Side-chain swaps in a nanobody against baseplate assembly protein GpJ

The target is baseplate assembly protein GpJ from Pseudomonadota.

Target sequence: MVENALNSENVRPVADRLTVRSAEIIPYRVEATIFLYPGPEAEPVMAAAKASLQKYIASQTRLGRDIRRSAIFAALHVEGVQRVELASPLADVVLNKTQAASCTQWSVTNGGTDE

Starting nanobody, numbered sequentially rather than by an antibody scheme: EVQLVESGGGVVQPGGSLRLSCAASGFTFSLNNMYWYRQAAGIERELIASIFSDGGTDYVKSVKGRFTISRDNSENTMYLQMNSLRAEDTGLYYCAKKPPNPGSSKLGSRDGLYYWGQGTLVTVSS

Predicted complex (target, then binder):
């Protein structure tokens, strides 16, 4: 805190026991490529994978909720997905009780078909 | 034609350092995410570091804190500074990019749709 305006006192030294501590925000991104089984319906599979990833990201915005690579793979591996490559995160984002993860960007790219 | 050319590999003692370079041409380098992979004998090629077009980076646990990926967009070159090298870092190091249209890639490899350099060999031995 800057000192000037606050030297008025009094209430500030009382730094109350009720002061809520701020969470530290830990940024991460998701960059994934998914490979699809051959078939006519890439667009619905891509949409389902993206929706599932967004749901996972939203569910992990609470304090102390780690970001796990295994959970991201599971979220993206919807019906029709052959495999997933994950270029970020390359390691789990492990958080303590006062930290929360925030996804700053995500992208899911169609890598084409593979058997 | 996309070309990626790695250089800077060599033989080094444990604890030593090397700096790898990847000279890129045939695409708009500054708009592309770039990647370093490595391949040890008998093991699949593994992604070890990523650098995004905005300059953000990511690393696998085994190299974080020891390796630094960087890019110079004015020179169309990506780098990997490798410090505190260990025997398990021995392998062939590749730079890579994803194609702009992955579904049109001519050949899939194990990782599918990346463009690859020929690799540069790093040997860490006493």
């Amino acid at each position: 805190m800057v000192e000037n305006a606050l030297n008025s006192e009094n209430v500030r030294p009382v730094a109350d026991r009720l002061t809520v501590r701020s969470a530290e925000i830990i940024p991460y991104r998701v960059e994934a490529t998914i490979f699809l089984y051959p078939g006519p319906e890439a667009e619905p599979v891509m949409a389902a994978a993206k929706a599932s990833l967004q749901k996972y990201i939203a569910s992990q915005t609470r304090l102390g909720r780690d970001i796990r690579r295994s959970a991201i793979f599971a979220a993206l591996h919807v019906e029709g997905v052959q495999r997933v490559e994950l270029a970020s995160p390359l390691a789990d984002v492990v958080l303590n009780k006062t930290q929360a993860a925030s996804c700053t960007q995500w992208s899911v790219t169609n890598g084409g078909t593979d058997e | 034609e996309v070309q990626l050319v790695e250089s800077g590999g060599g033989v080094v003692q444990p604890g030593g350092s090397l700096r790898l370079s990847c000279a890129a041409s045939g695409f708009t380098f500054s708009l592309n995410n770039m990647y370093w992979y490595r391949q040890a004998a008998g093991i699949e090629r593994e992604l070890i570091a990523s650098i995004f077009s905005d300059g953000g980076t990511d690393y696998v646990k085994s190299v974080k804190g020891r390796f630094t990926i960087s890019r110079d967009n004015s020179e169309n070159t990506m780098y990997l500074q490798m410090n505190s090298l260990r025997a398990e870092d021995t392998g062939l190091y590749y730079c890579a990019k994803k194609p702009p249209n992955p579904g049109s890639s001519k050949l899939g490899s194990r990782d599918g749709l990346y463009y690859w350099g020929q690799g540069t060999l790093v040997t860490v031995s006493s």

All structures and binding outcomes here are computed predictions, and none comes from an assay.

1. D54Q+D58F changes two aspartates in the binder's CDR2. Asp54 forms a salt bridge with target Arg29 and a hydrogen bond to Gln105, while Asp58 hydrogen-bonds to target Ser88 and the Leu90 backbone and rests against Pro89 and Leu90. For this variant, we'd expect far weaker binding than for the starting design, which remains the parent. No reliable pose emerges. Lost polar contacts are a plausible cause, but the two swaps can't be separated here.

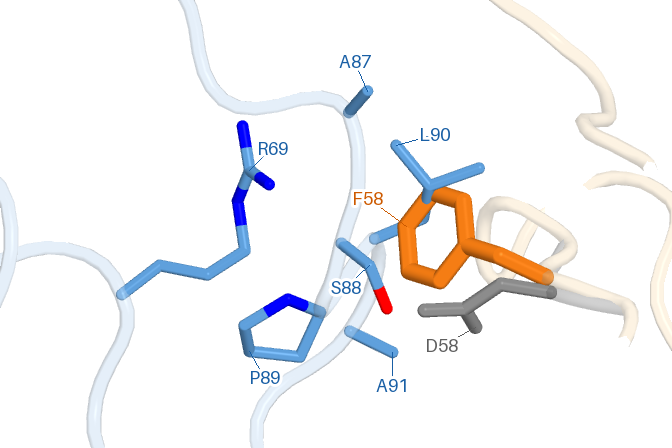
D58F overlaid on the parent's pose near target Ser88, Pro89 and Leu90, with the old side chain gray, the new one orange and target residues blue. These views use one predicted model apiece and draw its polar contacts as dashes; the text goes by what most predictions agree on, which may be fewer bonds.

2. D111E lengthens an acidic CDR3 residue that has no lasting contact with the target. The swap is predicted to leave binding about as it is, so the parent stays. Glutamate finds no steady partner either, which probably explains the indifference.

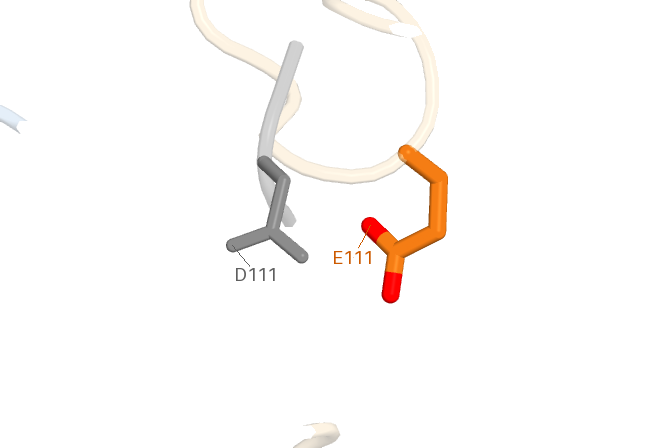
D111E, with the parent overlaid on the new pose and no target residue close enough to draw.

3. D58K puts lysine in place of the binder aspartate that hydrogen-bonds to target Ser88 and the Leu90 backbone. Predicted binding drops sharply, and the swap is discarded. There is no dependable pose to inspect, but lysine is longer, oppositely charged and unable to accept those hydrogen bonds.

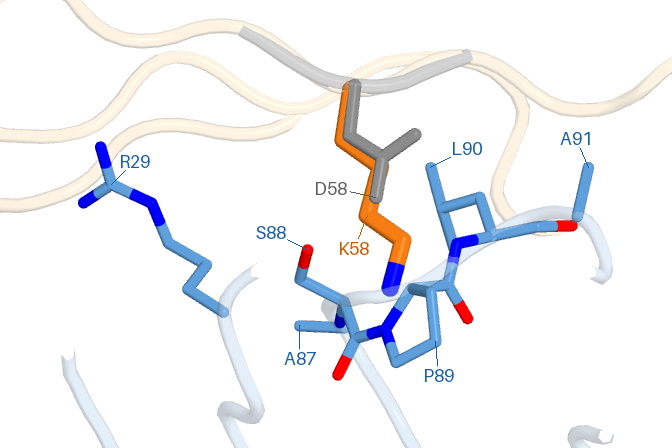
D58K overlaid on the parent's pose, beside target Ser88, Pro89 and Leu90.

4. S50L replaces a CDR2 serine that hydrogen-bonds to the backbone of target Ala87. We'd expect stronger binding, and this variant becomes the parent. Leu50 nestles against target Ala87, Ser88 and Leu90, although binder Phe52 loses its contacts with target Glu31 and Ser88. Covering this largely nonpolar patch seems to be worth more than the serine's hydrogen bond.

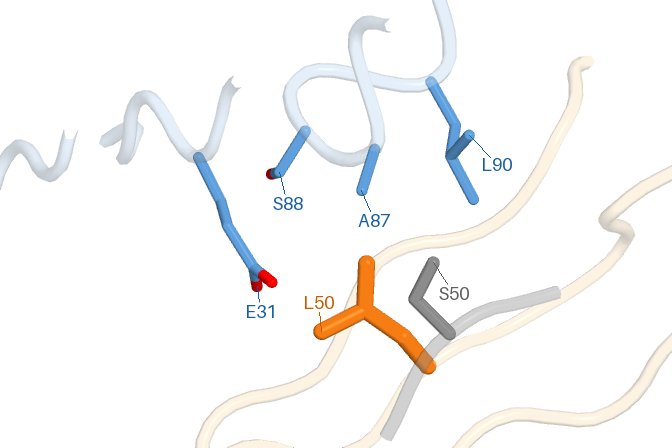
S50L with target Glu31, Ala87, Ser88 and Leu90.

5. L50Y puts an aromatic ring where the binder's new leucine meets target Ala87, Ser88 and Leu90. The swap is predicted to weaken binding greatly, so Leu50 stays. The variant can't be placed on the target with confidence. The likely reading is that the space accommodates serine or leucine but not a long, rigid tyrosine.

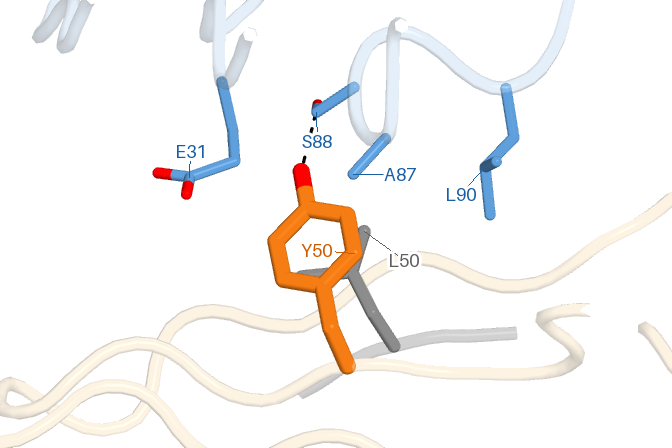
L50Y with target Glu31, Ala87, Ser88 and Leu90.

6. N33D turns the CDR1 asparagine that hydrogen-bonds to target Glu31 into an acid. Computed binding falls steeply, and the parent is kept. Asp33 puts a negative charge next to that glutamate, so repulsion probably replaces a favorable contact. A backbone hydrogen bond between binder Gly103 and target Asn110 also disappears.

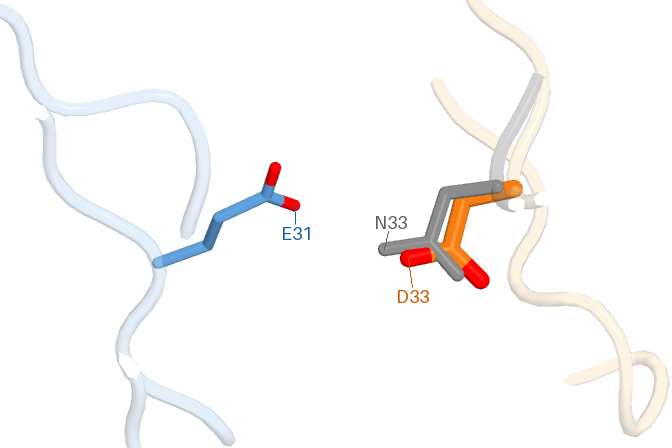
N33D beside target Glu31.

7. G108Y adds a large side chain at a CDR3 glycine that only grazes target Phe35, Arg83 and Gly111. We'd expect binding on par with the parent's, and the swap isn't carried forward. The tyrosine lies against target Gly112, but a loop glycine presumably offers a ring little surface to bury.

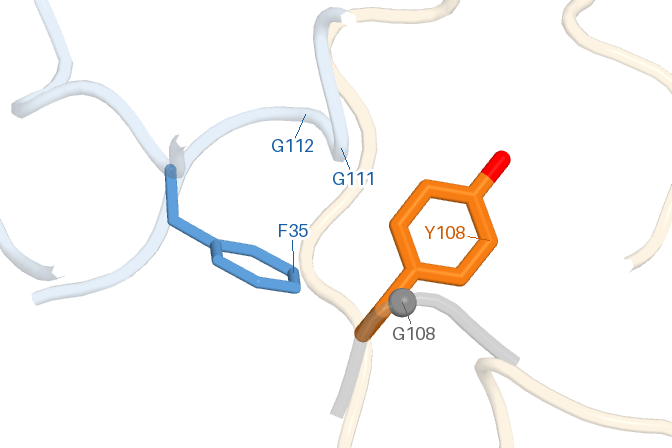
G108Y with target Phe35, Gly111 and Gly112.

8. Y35N+F52Q trades two binder aromatics for amides. Tyr35 in CDR1 hydrogen-bonds to and leans on target Glu31, and Phe52 in CDR2 lies against target Arg29. Together the swaps are predicted to weaken binding severely, and neither is kept. No convincing pose is found. The smaller amides may fail to fill the space the rings occupied, though either swap could be responsible.

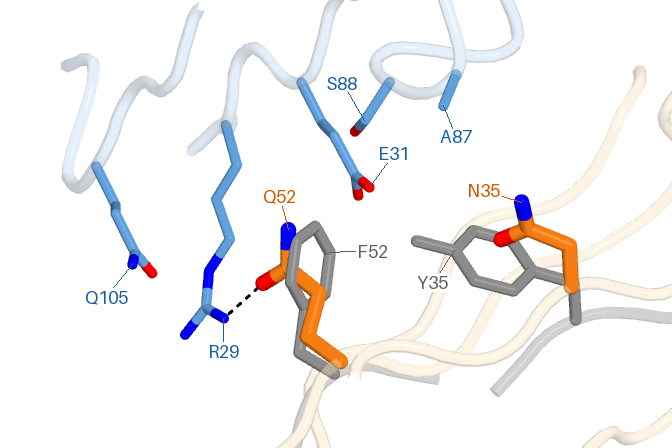
Y35N+F52Q with target Arg29, Glu31, Ala87 and Ser88.

9. D58V tries a compact, nonpolar residue where binder Asp58 touches and hydrogen-bonds to the target's Ser88 to Leu90 stretch. Modelled binding drops a long way, so Asp58 stays. The pose is again uncertain. Valine could offer packing but, like lysine, has no side-chain acceptor, which suggests that the aspartate's hydrogen bonds matter.

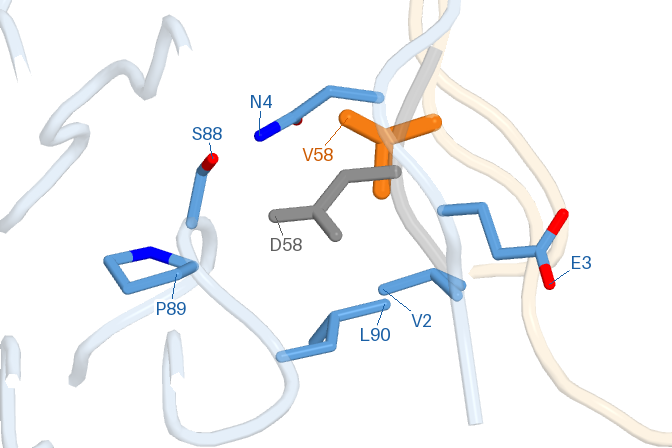
D58V with target residues including Ser88, Pro89 and Leu90.

10. L107K puts a positive charge at a CDR3 position with no persistent target contact. We'd expect stronger binding than the parent's, and this variant takes over. Lys107 has no steady partner either. Elsewhere, binder Leu113 gains contact with target Thr33, while binder Leu50 loses target Leu90 and binder Gly103 loses its backbone bond to target Asn110. These shifts don't clearly explain the gain.

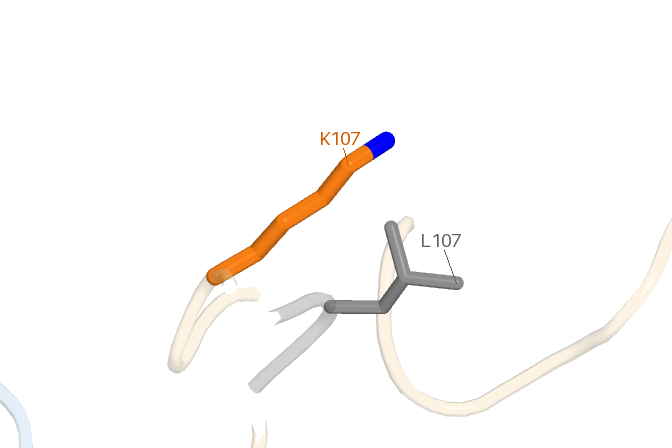
L107K, with the parent overlaid on the new pose and no target residue near enough to show.

11. Y59F removes the hydroxyl from a CDR2 tyrosine that just brushes target Leu90 and Ala91. This is predicted to leave binding essentially unchanged, and Tyr59 is retained. Phenylalanine makes the same glancing contacts, and binder Leu50 regains target Leu90. The hydroxyl appears to contribute little.

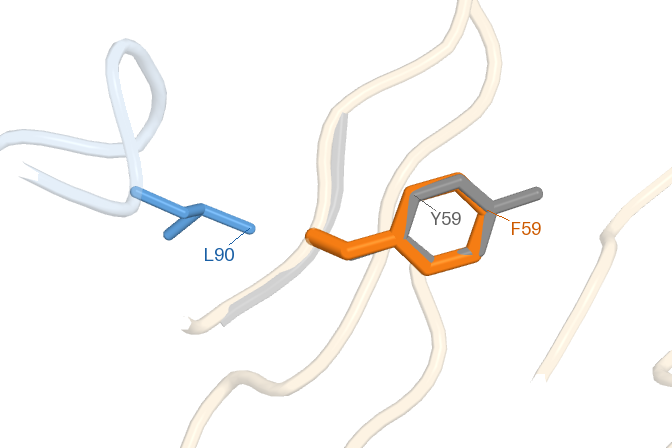
Y59F beside target Leu90.

12. G56Y+G103A gives side chains to two binder glycines. Gly56 in CDR2 scarcely reaches target Arg29, and Gly103 in CDR3 only skims target Asn110. Predicted binding rises, and both swaps enter the parent. Tyr56 lies against target Tyr28 and Arg29, while Ala103 contacts target Asn110 and makes a backbone-to-backbone hydrogen bond with it. Binder Leu50 also picks up target Ser88 and Leu90, and binder Phe52 picks up Ser88. Added packing and a less flexible CDR3 could both help, but neither swap is tested alone.

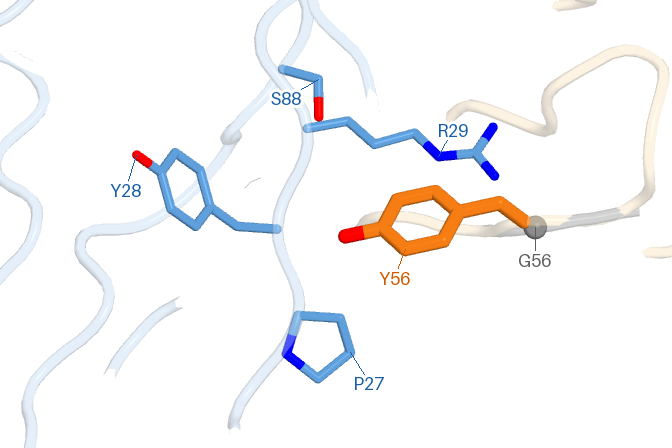
G56Y with target Pro27, Tyr28, Arg29 and Ser88.

13. Y56V shrinks the binder residue resting on target Tyr28 and Arg29. We'd expect binding to match the parent's roughly, so Tyr56 stays. Valine still touches Arg29 but gives up Tyr28, and binder Leu50 slips off target Leu90. Apparently a modest nonpolar contact with the arginine serves about as well as the whole ring.

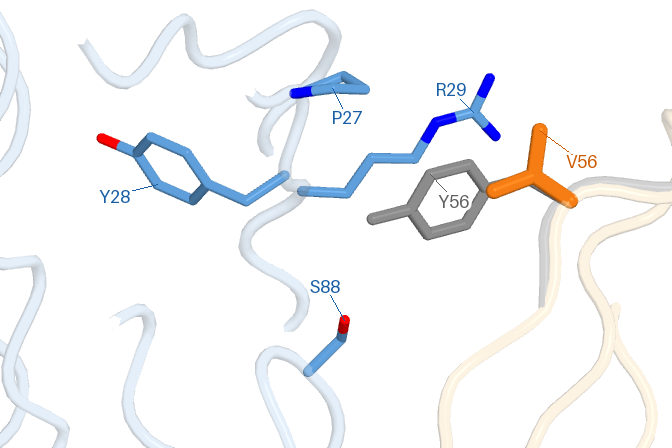
Y56V with target Pro27, Tyr28, Arg29 and Ser88.

14. L50S+A103G restores two of the binder's starting residues. Leu50 covers target Ala87, Ser88 and Leu90, and Ala103 touches and hydrogen-bonds to target Asn110. The pair is predicted to weaken binding, and the parent stands. Ser50 recovers its bond to the Ala87 backbone, while Gly103 merely grazes target Gly111 and Gly112. Among other shifts, binder Pro102 moves from target Thr109 to Asn110 and Gly111, and binder Tyr56 loses target Tyr28. Losing the leucine probably contributes, given variant 4, but alanine's share is unresolved.

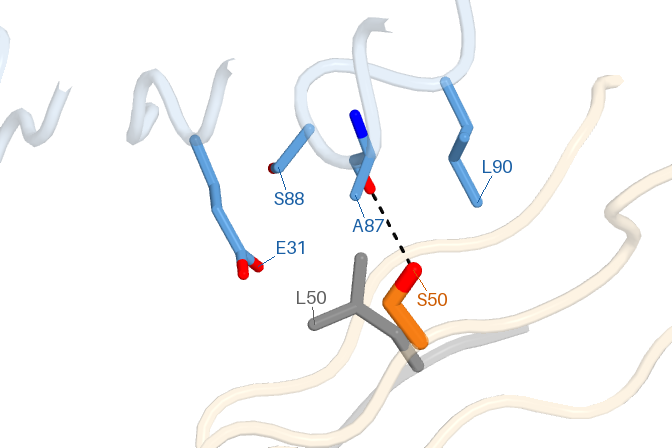
L50S with target Glu31, Ala87, Ser88 and Leu90.

15. L50S+Y56S puts serines where binder Leu50 meets target Ala87, Ser88 and Leu90 and binder Tyr56 meets target Tyr28 and Arg29. Computed binding drops heavily, and both swaps are discarded. Ser50 hydrogen-bonds to the Ala87 backbone and Ser56 to Arg29. Binder Tyr35 shifts its packing from target Glu31 to Ala87, and binder Leu113 leaves target Thr33. The new hydrogen bonds, which compete with water, seem a poor trade for nonpolar contact at both sites.

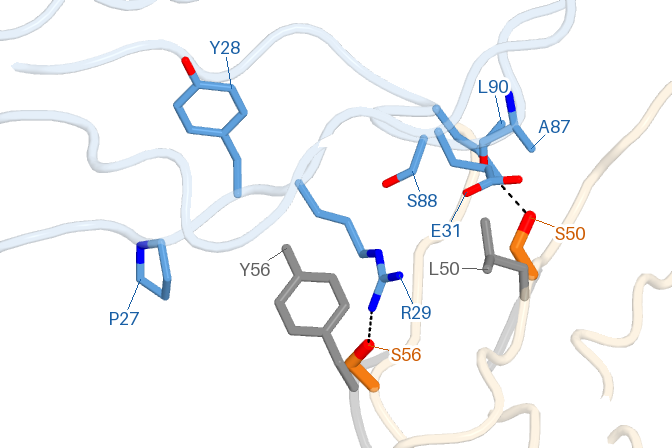
L50S+Y56S with target Tyr28, Arg29, Ala87, Ser88 and Leu90.

16. D58W+S109W introduces two tryptophans into the binder. Asp58 hydrogen-bonds to target Ser88 and the Leu90 backbone, whereas Ser109 in CDR3 makes only light contact with target Arg83. We'd expect much weaker binding, so the parent is unchanged. No trustworthy pose results. Judging by the single swaps at position 58, losing the aspartate could be enough, though Trp109 may also interfere.

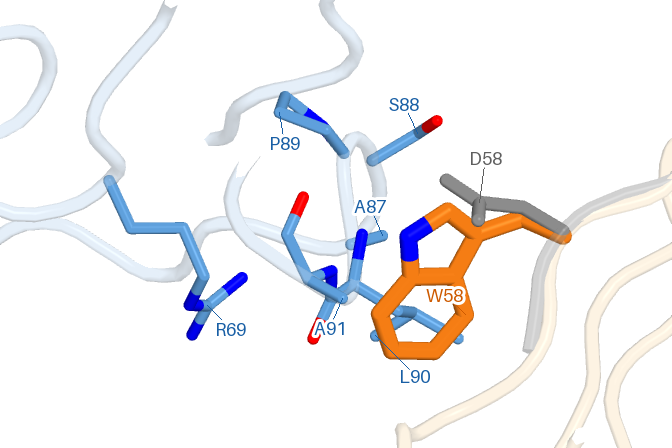
D58W overlaid on the parent's pose, near target Ser88, Pro89 and Leu90.

17. Y56T places threonine where the binder's tyrosine lies against target Tyr28 and Arg29. The swap is predicted to weaken binding and isn't kept. Thr56 touches and hydrogen-bonds to Arg29, but binder Phe52 loses target Ser88 and binder Pro102 loses target Thr109. Since the similarly shaped valine is tolerated, the cost likely comes from the polar hydroxyl rather than the smaller size.

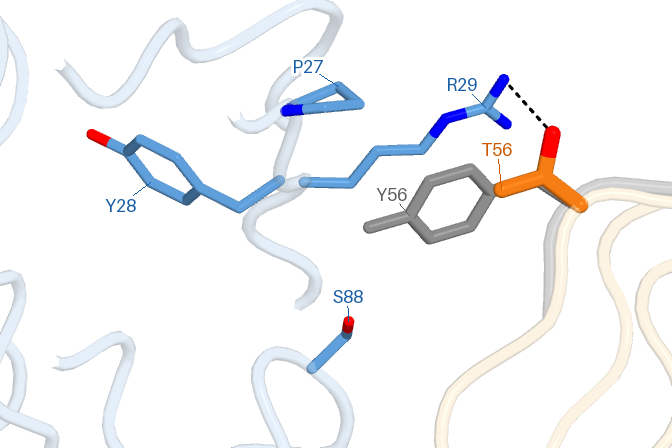
Y56T with target Pro27, Tyr28, Arg29 and Ser88.

The best design overall is variant 12, which carries S50L+G56Y+G103A+L107K. It has a confidently modelled interface and is predicted to bind far better than the start.

Final sequence: EVQLVESGGGVVQPGGSLRLSCAASGFTFSLNNMYWYRQAAGIERELIALIFSDGYTDYVKSVKGRFTISRDNSENTMYLQMNSLRAEDTGLYYCAKKPPNPASSKKGSRDGLYYWGQGTLVTVSS

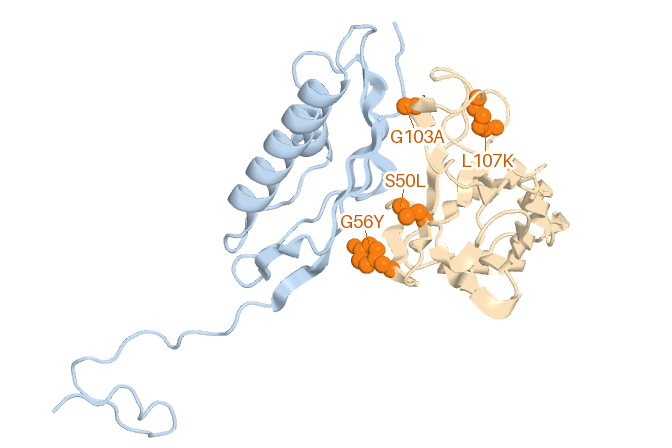
The whole final complex, with the target pale blue, the binder pale orange and the side chains that differ from the start as orange spheres.

So what does this target want from a binder? Along the target's Ala87 to Leu90 stretch, the predictions favor aspartate at binder position 58 for hydrogen bonding and leucine at 50 for packing, with framework Leu47 and Val60 alongside. Around target Glu31, they favor keeping the binder's hydrogen-bond donors, Asn33 and Tyr35. Binder Lys98 adds a salt bridge there, though it is never varied. At target Arg29, the favored arrangement combines binder Asp54's negative charge with packing from Phe52 and a tyrosine or valine at 56. The evidence for Tyr35, Phe52 and Asp54 comes only from paired swaps.

In CDR3, the best model has Pro102, Ala103 and Leu113 touching target Thr109, Asn110 and Thr33 respectively, and binder Arg110 forming a salt bridge with target Asp114. Lysine is favored over leucine at binder position 107 without an evident contact to explain it.

The predictions argue against replacing binder Asp58, placing an acid at 33, using tyrosine or serine at 50, putting a small polar residue at 56, or removing the rings at 35 and 52 together.